# A minibinder against Rhizobiaceae acylphosphatase

A leucine at the end of a helix, just ahead of a glycine- and proline-containing loop, marked the binding site on the target, an acylphosphatase from Rhizobiaceae.

Target sequence: MTAKADQMTVGFTFSGRLEPQGFVAFAEHRAARLSLGLTIASCDRDRCRLTLSGPEALIDAFEMAVSLGPYDSIVLDVSRFQTDEDLPAKAAS

Starting minibinder, 63 residues: SAEEVIAGFDEDIRALYEEFKGYSMSEKKAAHKAQVEKVKANNLDDESIDALNKVRAVLSVLI

In silico complex, binder last:
């Protein structure tokens, strides 16, 4: 991808009735197809927490796609959590 | 035609597609959330999950 898209790192919590193995595979497949950097922090039957790095538009596409979920998982809530925004504000010089 | 096989298999899905294709991303998210709330309210019964799955199928095509 070109450098014209904003690069960012975003944390997500996907909550619901998840099948953890299938949900992680689905998220990994979507991230790979979108060329996004994905790290799975944890995933159980209730919650999947992950971080995603790449262009903002593709991160938004990932969020929407994974919030729909694969066939065997039902996503009931999606939230973003702070990754870069918790860095010390105003600590710069 | 034969190329419309996907669009022709379920008139409920086709109707949702026509409705949702005019939605903003915010409206699409709201529609999905509304169906999720119905699934919760109906204790994940078959009918509410079926309705959610139709919404999921349409949105998967649009995004």
């Amino acid at each position: 991808m070109t450098a014209k898209a904003d690069q960012m790192t975003v944390g997500f919590t996907f909550s619901g009735r998840l099948e953890p193995q299938g949900f992680v595979a689905f998220a990994e497949h979507r991230a790979a197809r979108l060329s996004l950097g994905l790290t799975i922090a944890s995933c159980d039957r209730d919650r999947c927490r992950l971080t995603l790095s790449g262009p903002e538009a593709l991160i938004d596409a990932f969020e929407m796609a994974v919030s729909l979920g694969p066939y065997d998982s039902i996503v009931l809530d999606v939230s973003r959590f702070q990754t870069d925004e918790d860095l010390p504000a105003k600590a710069a010089s | 035609s034969a190329e419309e096989v996907i669009a022709g298999f379920d008139e409920d899905i086709r109707a949702l597609y026509e409705e949702f294709k005019g939605y903003s991303m915010s409206e699409k998210k709201a529609a999905h959330k509304a169906q999720v709330e119905k699934v919760k309210a109906n204790n994940l019964d078959d009918e509410s999950i079926d309705a959610l799955n139709k919404v999921r199928a349409v949105l998967s095509v649009l995004i």

That leucine, target Leu68, lay against binder His32 and Leu59, on the third and fourth helices. Target Met64 formed one flank of the site, and target Arg17, Ile74 and Leu76 the other. Every structure and every effect on binding described here was computed, not measured. Each mutant was built on and compared with the working design, meaning the best binder up to that point.

## The helical face over target Met64, Leu68 and Leu76

Mutant 1 combined p.Lys33His, p.Lys40Met, p.Arg56Ile and p.Ser60Trp. Binder Lys33 had no stable partner, Lys40 rested on target Leu76, and Ser60 only grazed target Leu68, while Arg56 hydrogen-bonded to the target backbone at Leu68, Pro70 and Ser73. The set was disfavored by the calculation. No reliable bound arrangement emerged, so the loss could not be traced to any one replacement.

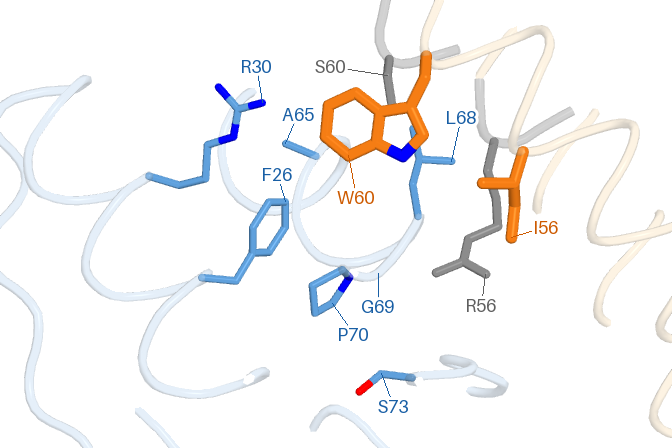
The p.Arg56Ile and p.Ser60Trp replacements, with old side chains in gray, new ones in orange, and target residues including Arg30, Leu68, Pro70 and Ser73 in blue. Here and below, any dashes link polar atoms that lie close in one sampled model; the discussion ignores those that don't recur across predictions.

Mutant 2, p.Lys29Trp, changed a third-helix lysine that lay against target Met64. Predicted affinity was essentially unchanged, and the replacement was not kept. The tryptophan covered target Met64 and Ser67, and binder Lys40 gained a salt bridge to target Asp77. The hydrocarbon stem of lysine may already have supplied what the methionine needed.

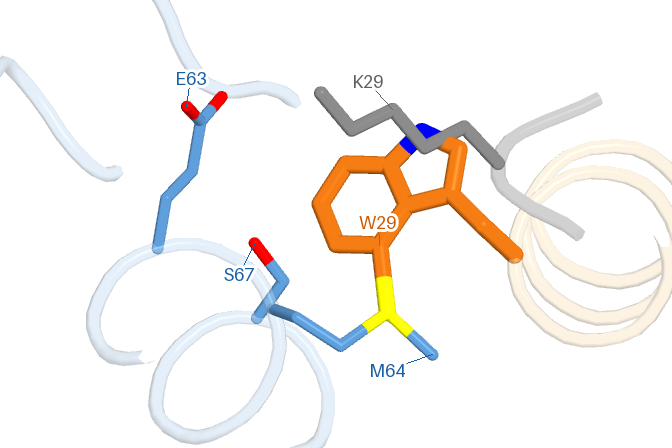
The p.Lys29Trp replacement beside target Glu63, Met64 and Ser67.

Mutant 3 carried p.Met25Gln, p.Lys29Thr, p.Val36Phe and p.Ser60Leu. Binder Met25 had no lasting contact, Lys29 met target Met64, Val36 met target Leu76, and Ser60 brushed target Leu68. This was expected to be a far weaker binder. It could not be placed on the target with confidence, leaving the cause unresolved.

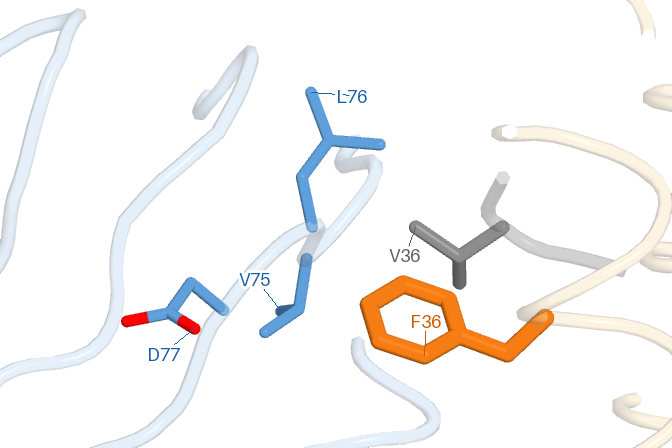
The p.Val36Phe replacement near target Val75, Leu76 and Asp77.

In mutant 4, p.Leu59Trp enlarged a fourth-helix residue that leaned on target Leu68. The change was computed to be unfavorable. Tryptophan still touched that leucine, and binder Ile63 now reached it too, so lost contacts were not the explanation. The broad, rigid ring may have fitted the space poorly.

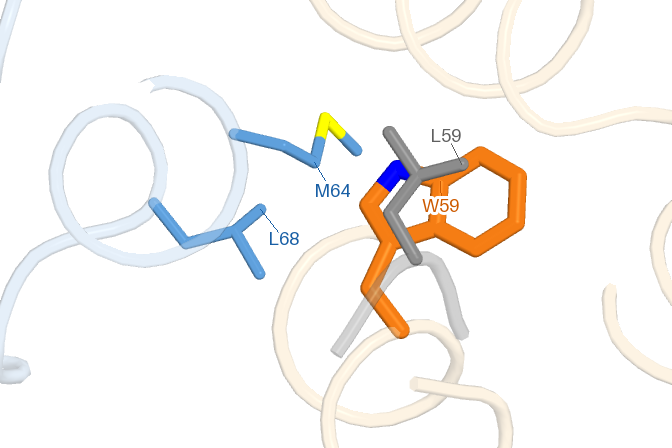
The p.Leu59Trp replacement with target Met64 and Leu68.

Mutant 5 joined p.His32Tyr, p.Val36Trp, p.Leu59Phe and p.Ile63Thr. Binder His32 and Leu59 had shared target Leu68, with Val36 on target Leu76 and the terminal Ile63 on target Met64. Together, the replacements were expected to reduce affinity.

Binder Tyr32 and Phe59 stayed on target Leu68, and the tyrosine hydrogen-bonded to the backbone of target Ser67. Binder Trp36 spread across target Val75 to Asp77 and bonded to the Val75 backbone, whereas Thr63 left target Met64 and only skimmed Leu68. The new bonds may have been outweighed by the ring at position 59 or the smaller, polar terminal residue.

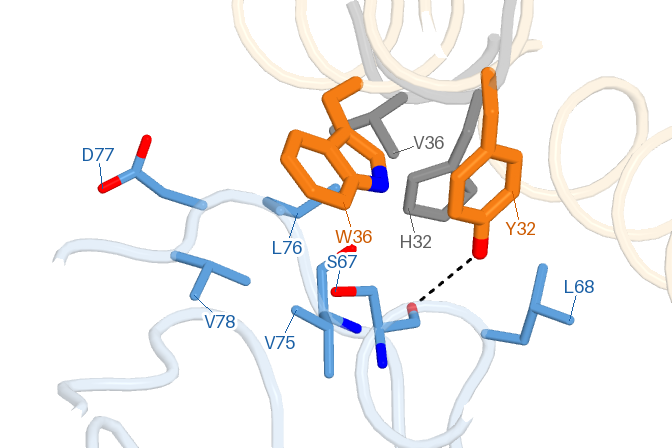
The p.Val36Trp and p.His32Tyr replacements with target Ser67, Leu68 and Val75 through Val78.

## The rim of the interface

Mutant 6, p.Lys33Asn, altered a third-helix residue with no persistent target contact. The calculation was indifferent to it. Asparagine found no partner either, which probably explained the tolerance, although binder Ile63 picked up target Leu68.

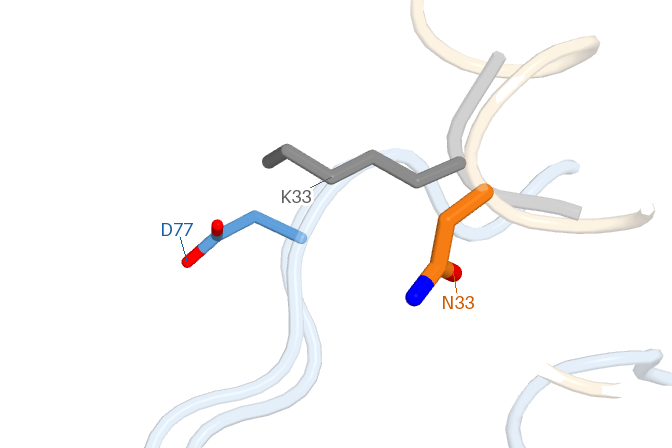
The p.Lys33Asn replacement near target Asp77.

Mutant 7 introduced p.Leu44Lys into the loop between the third and fourth helices, where leucine had touched target Arg17. It was expected neither to help nor to hurt. The lysine lay on target Leu76 instead, and binder Lys40 formed a salt bridge with target Asp77. Exposed charge pairs often yield little, because water already solvates both partners well.

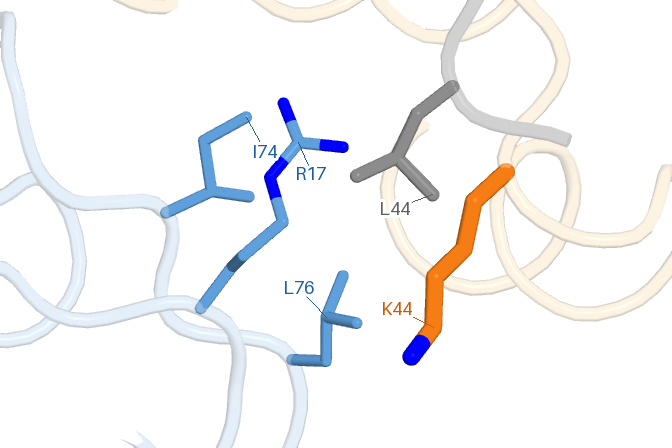
The p.Leu44Lys replacement among target Arg17, Ile74 and Leu76.

Mutant 8, p.Leu44Phe, put a ring in place of the same leucine next to target Arg17. This too was computed to be neutral. Phenylalanine spanned target Arg17 and Leu76, and binder Ile63 gained target Leu68. With aliphatic, charged and aromatic residues faring alike, position 44 appeared to be a permissive edge.

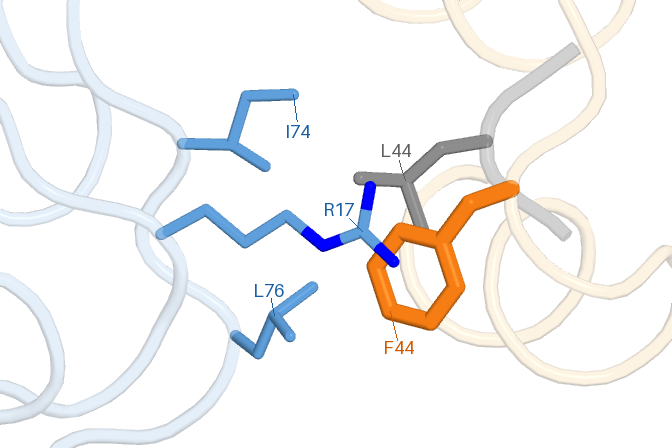
The p.Leu44Phe replacement among target Arg17, Ile74 and Leu76.

Mutant 9 made p.Ile63Phe at the binder's C terminus, which had rested on target Met64. Expected affinity hardly moved, and the starting sequence remained the working design. The ring contacted target Met64 and Leu68, while binder Ile49 lost target Ile74, so gain and loss may have canceled.

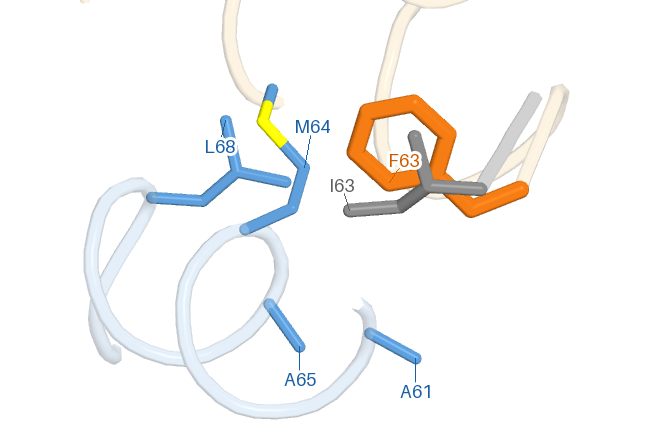
The p.Ile63Phe replacement with target Ala61, Met64, Ala65 and Leu68.

## The fourth helix and C terminus around target Leu68

Mutant 10, p.Ser60Gln, lengthened a fourth-helix residue that had scarcely reached target Leu68. It was favored by the calculation and became the working design. Glutamine settled against that leucine, as did binder Ile63. Its extra methylene groups probably bridged a gap that serine could not, while leaving a polar tip available for hydrogen bonding.

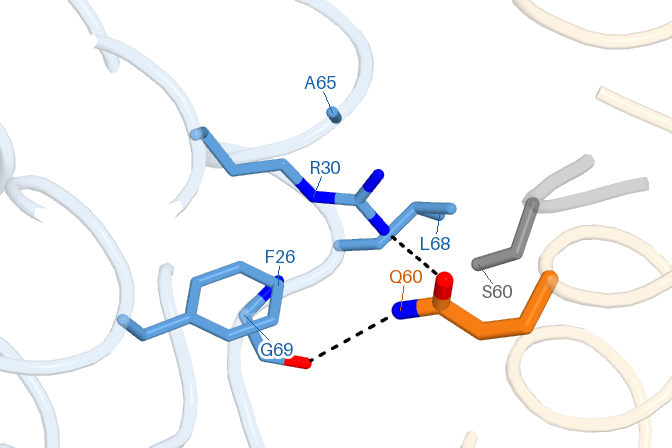
The p.Ser60Gln replacement with target Phe26, Arg30, Ala65, Leu68 and Gly69.

In mutant 11, p.Leu59Tyr changed the adjacent binder leucine, also on target Leu68. The replacement was expected to hurt. Tyrosine touched target Met64 and Leu68, but binder Gln60 and Ile63 came away from the latter, and Arg56 lost a backbone bond to target Gly69. As with tryptophan, a large ring seemed to fit poorly here, this time at its neighbors' expense.

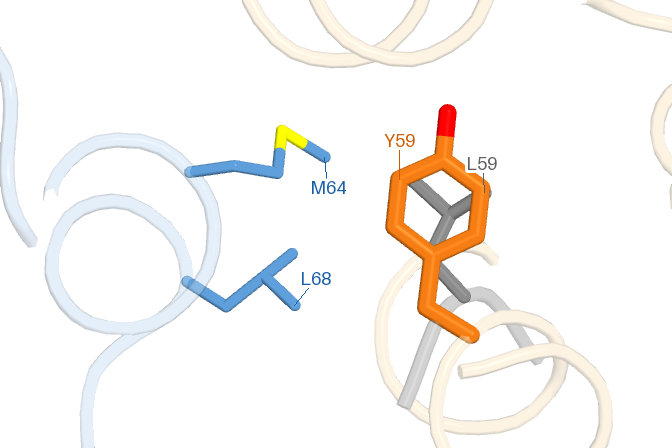
The p.Leu59Tyr replacement with target Met64 and Leu68.

Mutant 12, p.Arg56Glu, reversed the charge of a residue that had hydrogen-bonded to the target backbone at Leu68, Gly69, Pro70 and Ser73. The calculation showed no clear preference, and arginine stayed. Glutamate simply lay against target Leu68, and binder His32 lost contact with target Ser67. The arginine's network was apparently worth less than it looked, perhaps because stripping water from its charged tip offset the bonds.

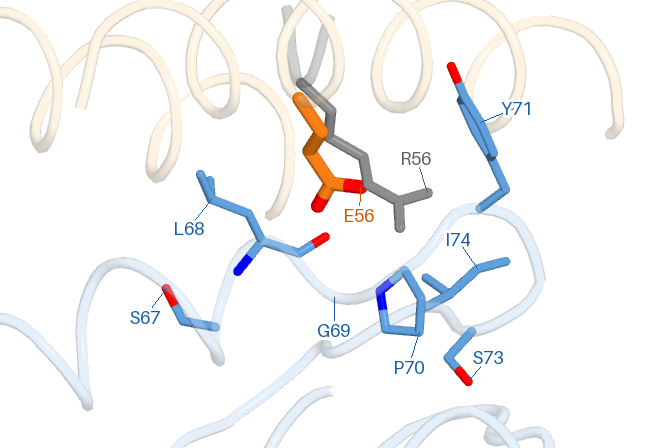
The p.Arg56Glu replacement beside target Leu68, Gly69, Pro70 and Ser73.

Mutant 13 carried p.Ile63Tyr, at an isoleucine that by then touched target Met64, Ala65 and Leu68. It was expected to bind about equally well and was not retained. Tyrosine kept target Met64 and Leu68, binder Met25 reached target Met64, and binder Lys40 paired with target Asp77. Like phenylalanine, it seemed to find room at the chain end without offering an advantage.

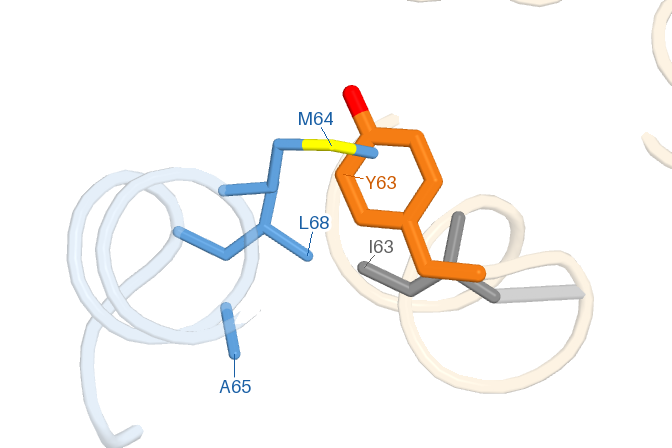
The p.Ile63Tyr replacement with target Met64, Ala65 and Leu68.

Mutant 14 combined p.Lys29Arg, p.Arg56Lys, p.Leu59Lys and p.Ile63Val. Binder Lys29 had touched target Met64, Arg56 the target backbone at Leu68 and the following loop, Leu59 target Leu68, and Ile63 target Met64, Ala65 and Leu68. The combination was computed to be highly unfavorable, and no trustworthy complex resulted. A charge at position 59, facing a hydrophobic side chain, was a plausible cause but was never tested alone.

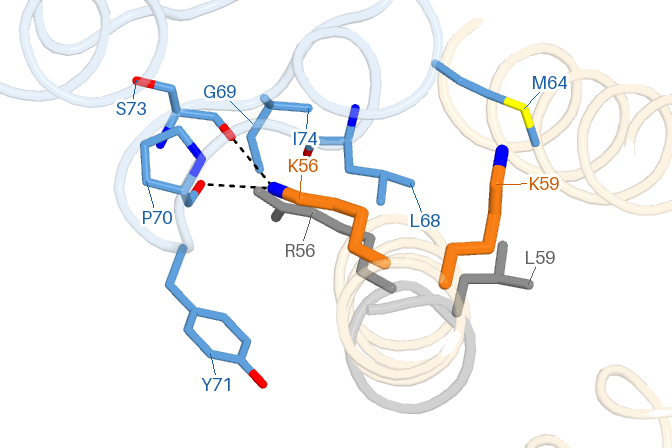
The p.Arg56Lys and p.Leu59Lys replacements near target Met64, Leu68, Pro70 and Ser73.

Mutant 15, p.Leu59Ile, exchanged the binder leucine on target Leu68 for its isomer. It was expected to enhance affinity and joined Gln60 in the working design. Isoleucine kept the same partner, while binder Arg56 traded its backbone bond at target Gly69 for one at Tyr71 and lay against that tyrosine. Binder Ile63 lost target Leu68. Branching nearer the backbone may have seated the helix differently without adding bulk.

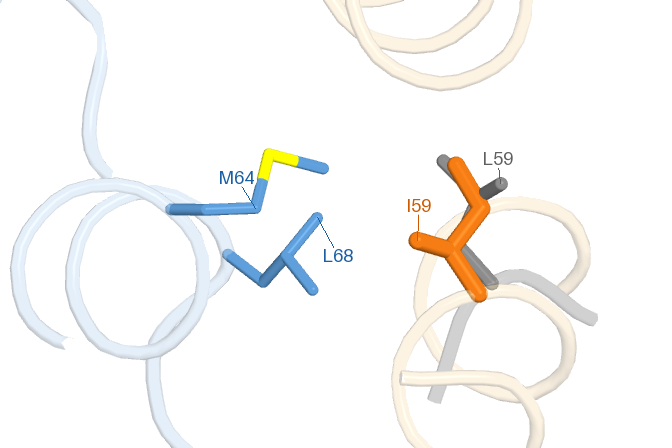
The p.Leu59Ile replacement with target Met64 and Leu68.

Mutant 16 brought together p.Lys40Met, p.Leu52Lys, p.Arg56His and p.Gln60Asn. Binder Lys40 had rested on target Leu76 and bonded to its backbone, Leu52 had touched target Ile74, and Arg56 had bonded to the target backbone at Leu68, Pro70, Tyr71 and Ser73. Binder Gln60, still on target Leu68, had hydrogen-bonded to target Arg30 and the Ala65 backbone.

The calculation strongly disfavored this mutant, and its position on the target was uncertain. Shorter side chains at 56 and 60 may have fallen short of their partners, but the other replacements could equally have been responsible.

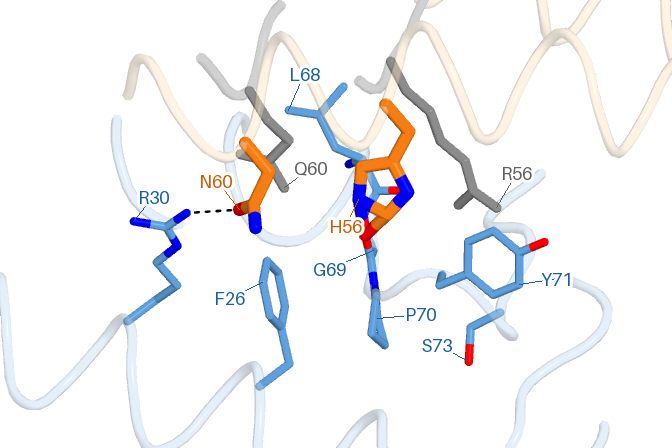
The p.Arg56His and p.Gln60Asn replacements near target Arg30, Leu68, Pro70, Tyr71 and Ser73.

Mutant 17, p.Ile63Leu, made an isomer exchange at the terminal residue, then lying on target Met64 and Ala65. It was expected to reduce affinity sharply. Leucine retained only target Ala65. Binder Arg56 shifted from target Tyr71 back to Gly69, and binder Ile49 regained target Ile74. Losing the methionine contact, which both tolerated aromatics had kept, may have mattered, though they were tested before p.Leu59Ile and the contacts did not fully explain so large an effect.

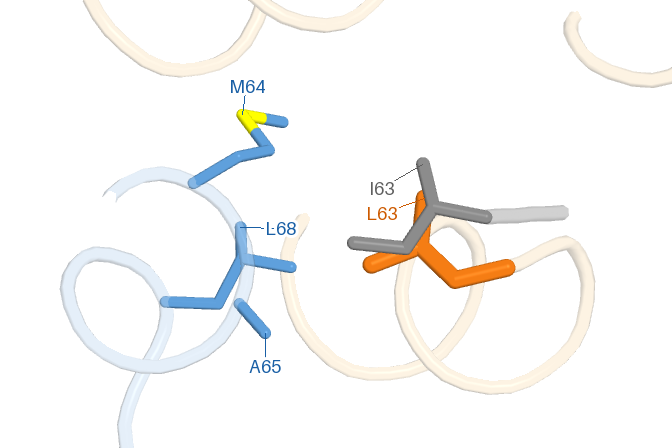
The p.Ile63Leu replacement with target Met64, Ala65 and Leu68.

## The target's Pro70 loop and the binder's periphery

Mutant 18 comprised p.Ala7Lys, p.Ala31Val, p.Asn53Lys and p.Arg56Glu. The binder alanines, in the first and third helices, had no regular target contact, and Asn53 in the fourth only grazed target Tyr71 and Ile74. Binder Arg56 had lain on target Leu68 and Tyr71, bonding to their backbones and those of Pro70 and Ser73. This was expected to be a stronger binder, and all four replacements were carried forward.

Binder Lys53 now hydrogen-bonded to the backbone of target Pro70 and Ser73 and lay along Tyr71, while Glu56 rested on target Leu68. Binder Lys7 and Val31 remained without partners, and target Ile74 gained binder Ile49 but lost Leu52. Lysine, whose amine suits backbone carbonyls, appeared to take over the arginine's role from one helical turn away. Since p.Arg56Glu alone had been neutral earlier, Lys53 was a likely contributor, but no mutant isolated it.

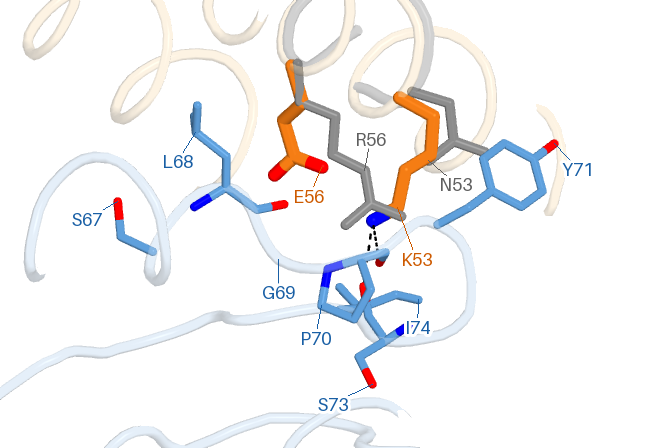
The p.Arg56Glu and p.Asn53Lys replacements beside target Leu68, Pro70, Tyr71, Ser73 and Ile74.

Mutant 19, p.Asn43Gly, removed a binder loop side chain that had no consistent partner. It was computed to make little difference and was set aside. Glycine also stayed clear of the target, suggesting that this position contributed little.

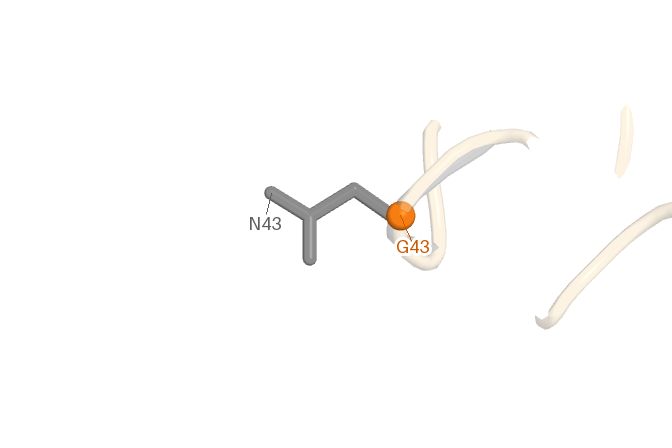
The p.Asn43Gly replacement, with no target residue near enough to be drawn.

## The interface as a whole

The best design overall was mutant 18, which the calculation favored over the start by a wide margin, with a confidently predicted interface. It carried p.Ala7Lys, p.Ala31Val, p.Asn53Lys, p.Arg56Glu, p.Leu59Ile and p.Ser60Gln.

Final sequence: SAEEVIKGFDEDIRALYEEFKGYSMSEKKAVHKAQVEKVKANNLDDESIDALKKVEAVIQVLI

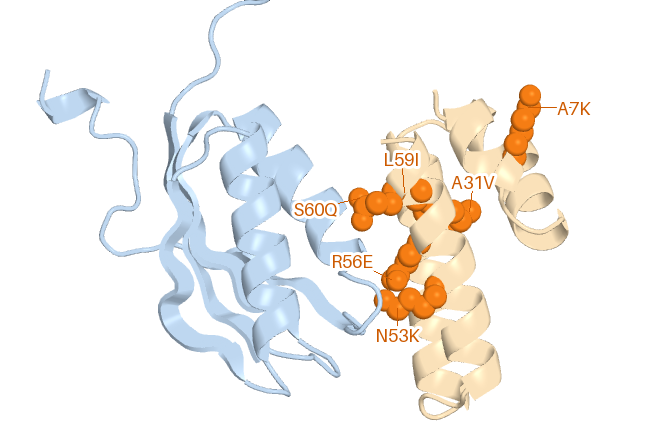
The final complex, with the target in pale blue, the binder in pale orange and side chains that differ from the start as orange spheres.

The predictions favored surrounding target Leu68 with binder His32, Glu56, Ile59 and Gln60. The clearest preferences, each shown by a single replacement, were for compact, branched isoleucine at 59 and for glutamine at 60, long enough to cover the leucine and hydrogen-bond to target Arg30. The backbone of the target's Pro70 loop was met by a long hydrogen-bond donor, in the best design Lys53 alongside Glu56.

On the flanks, the favored design covered target Met64 with binder Met25, Lys29 and Ile63, target Leu76 with binder Val36, Lys40 and Leu44, and target Ile74 with binder Ile49. Aliphatic surface seemed sufficient there, since aromatic rings at binder positions 29, 44 and 63 brought no predicted gain. The predictions argued against large rings at 59, leucine at 63 and, less certainly, combinations that disturbed several established contacts at once. Overall, they favored side chains of suitable length and branching over those that merely touched more of the target.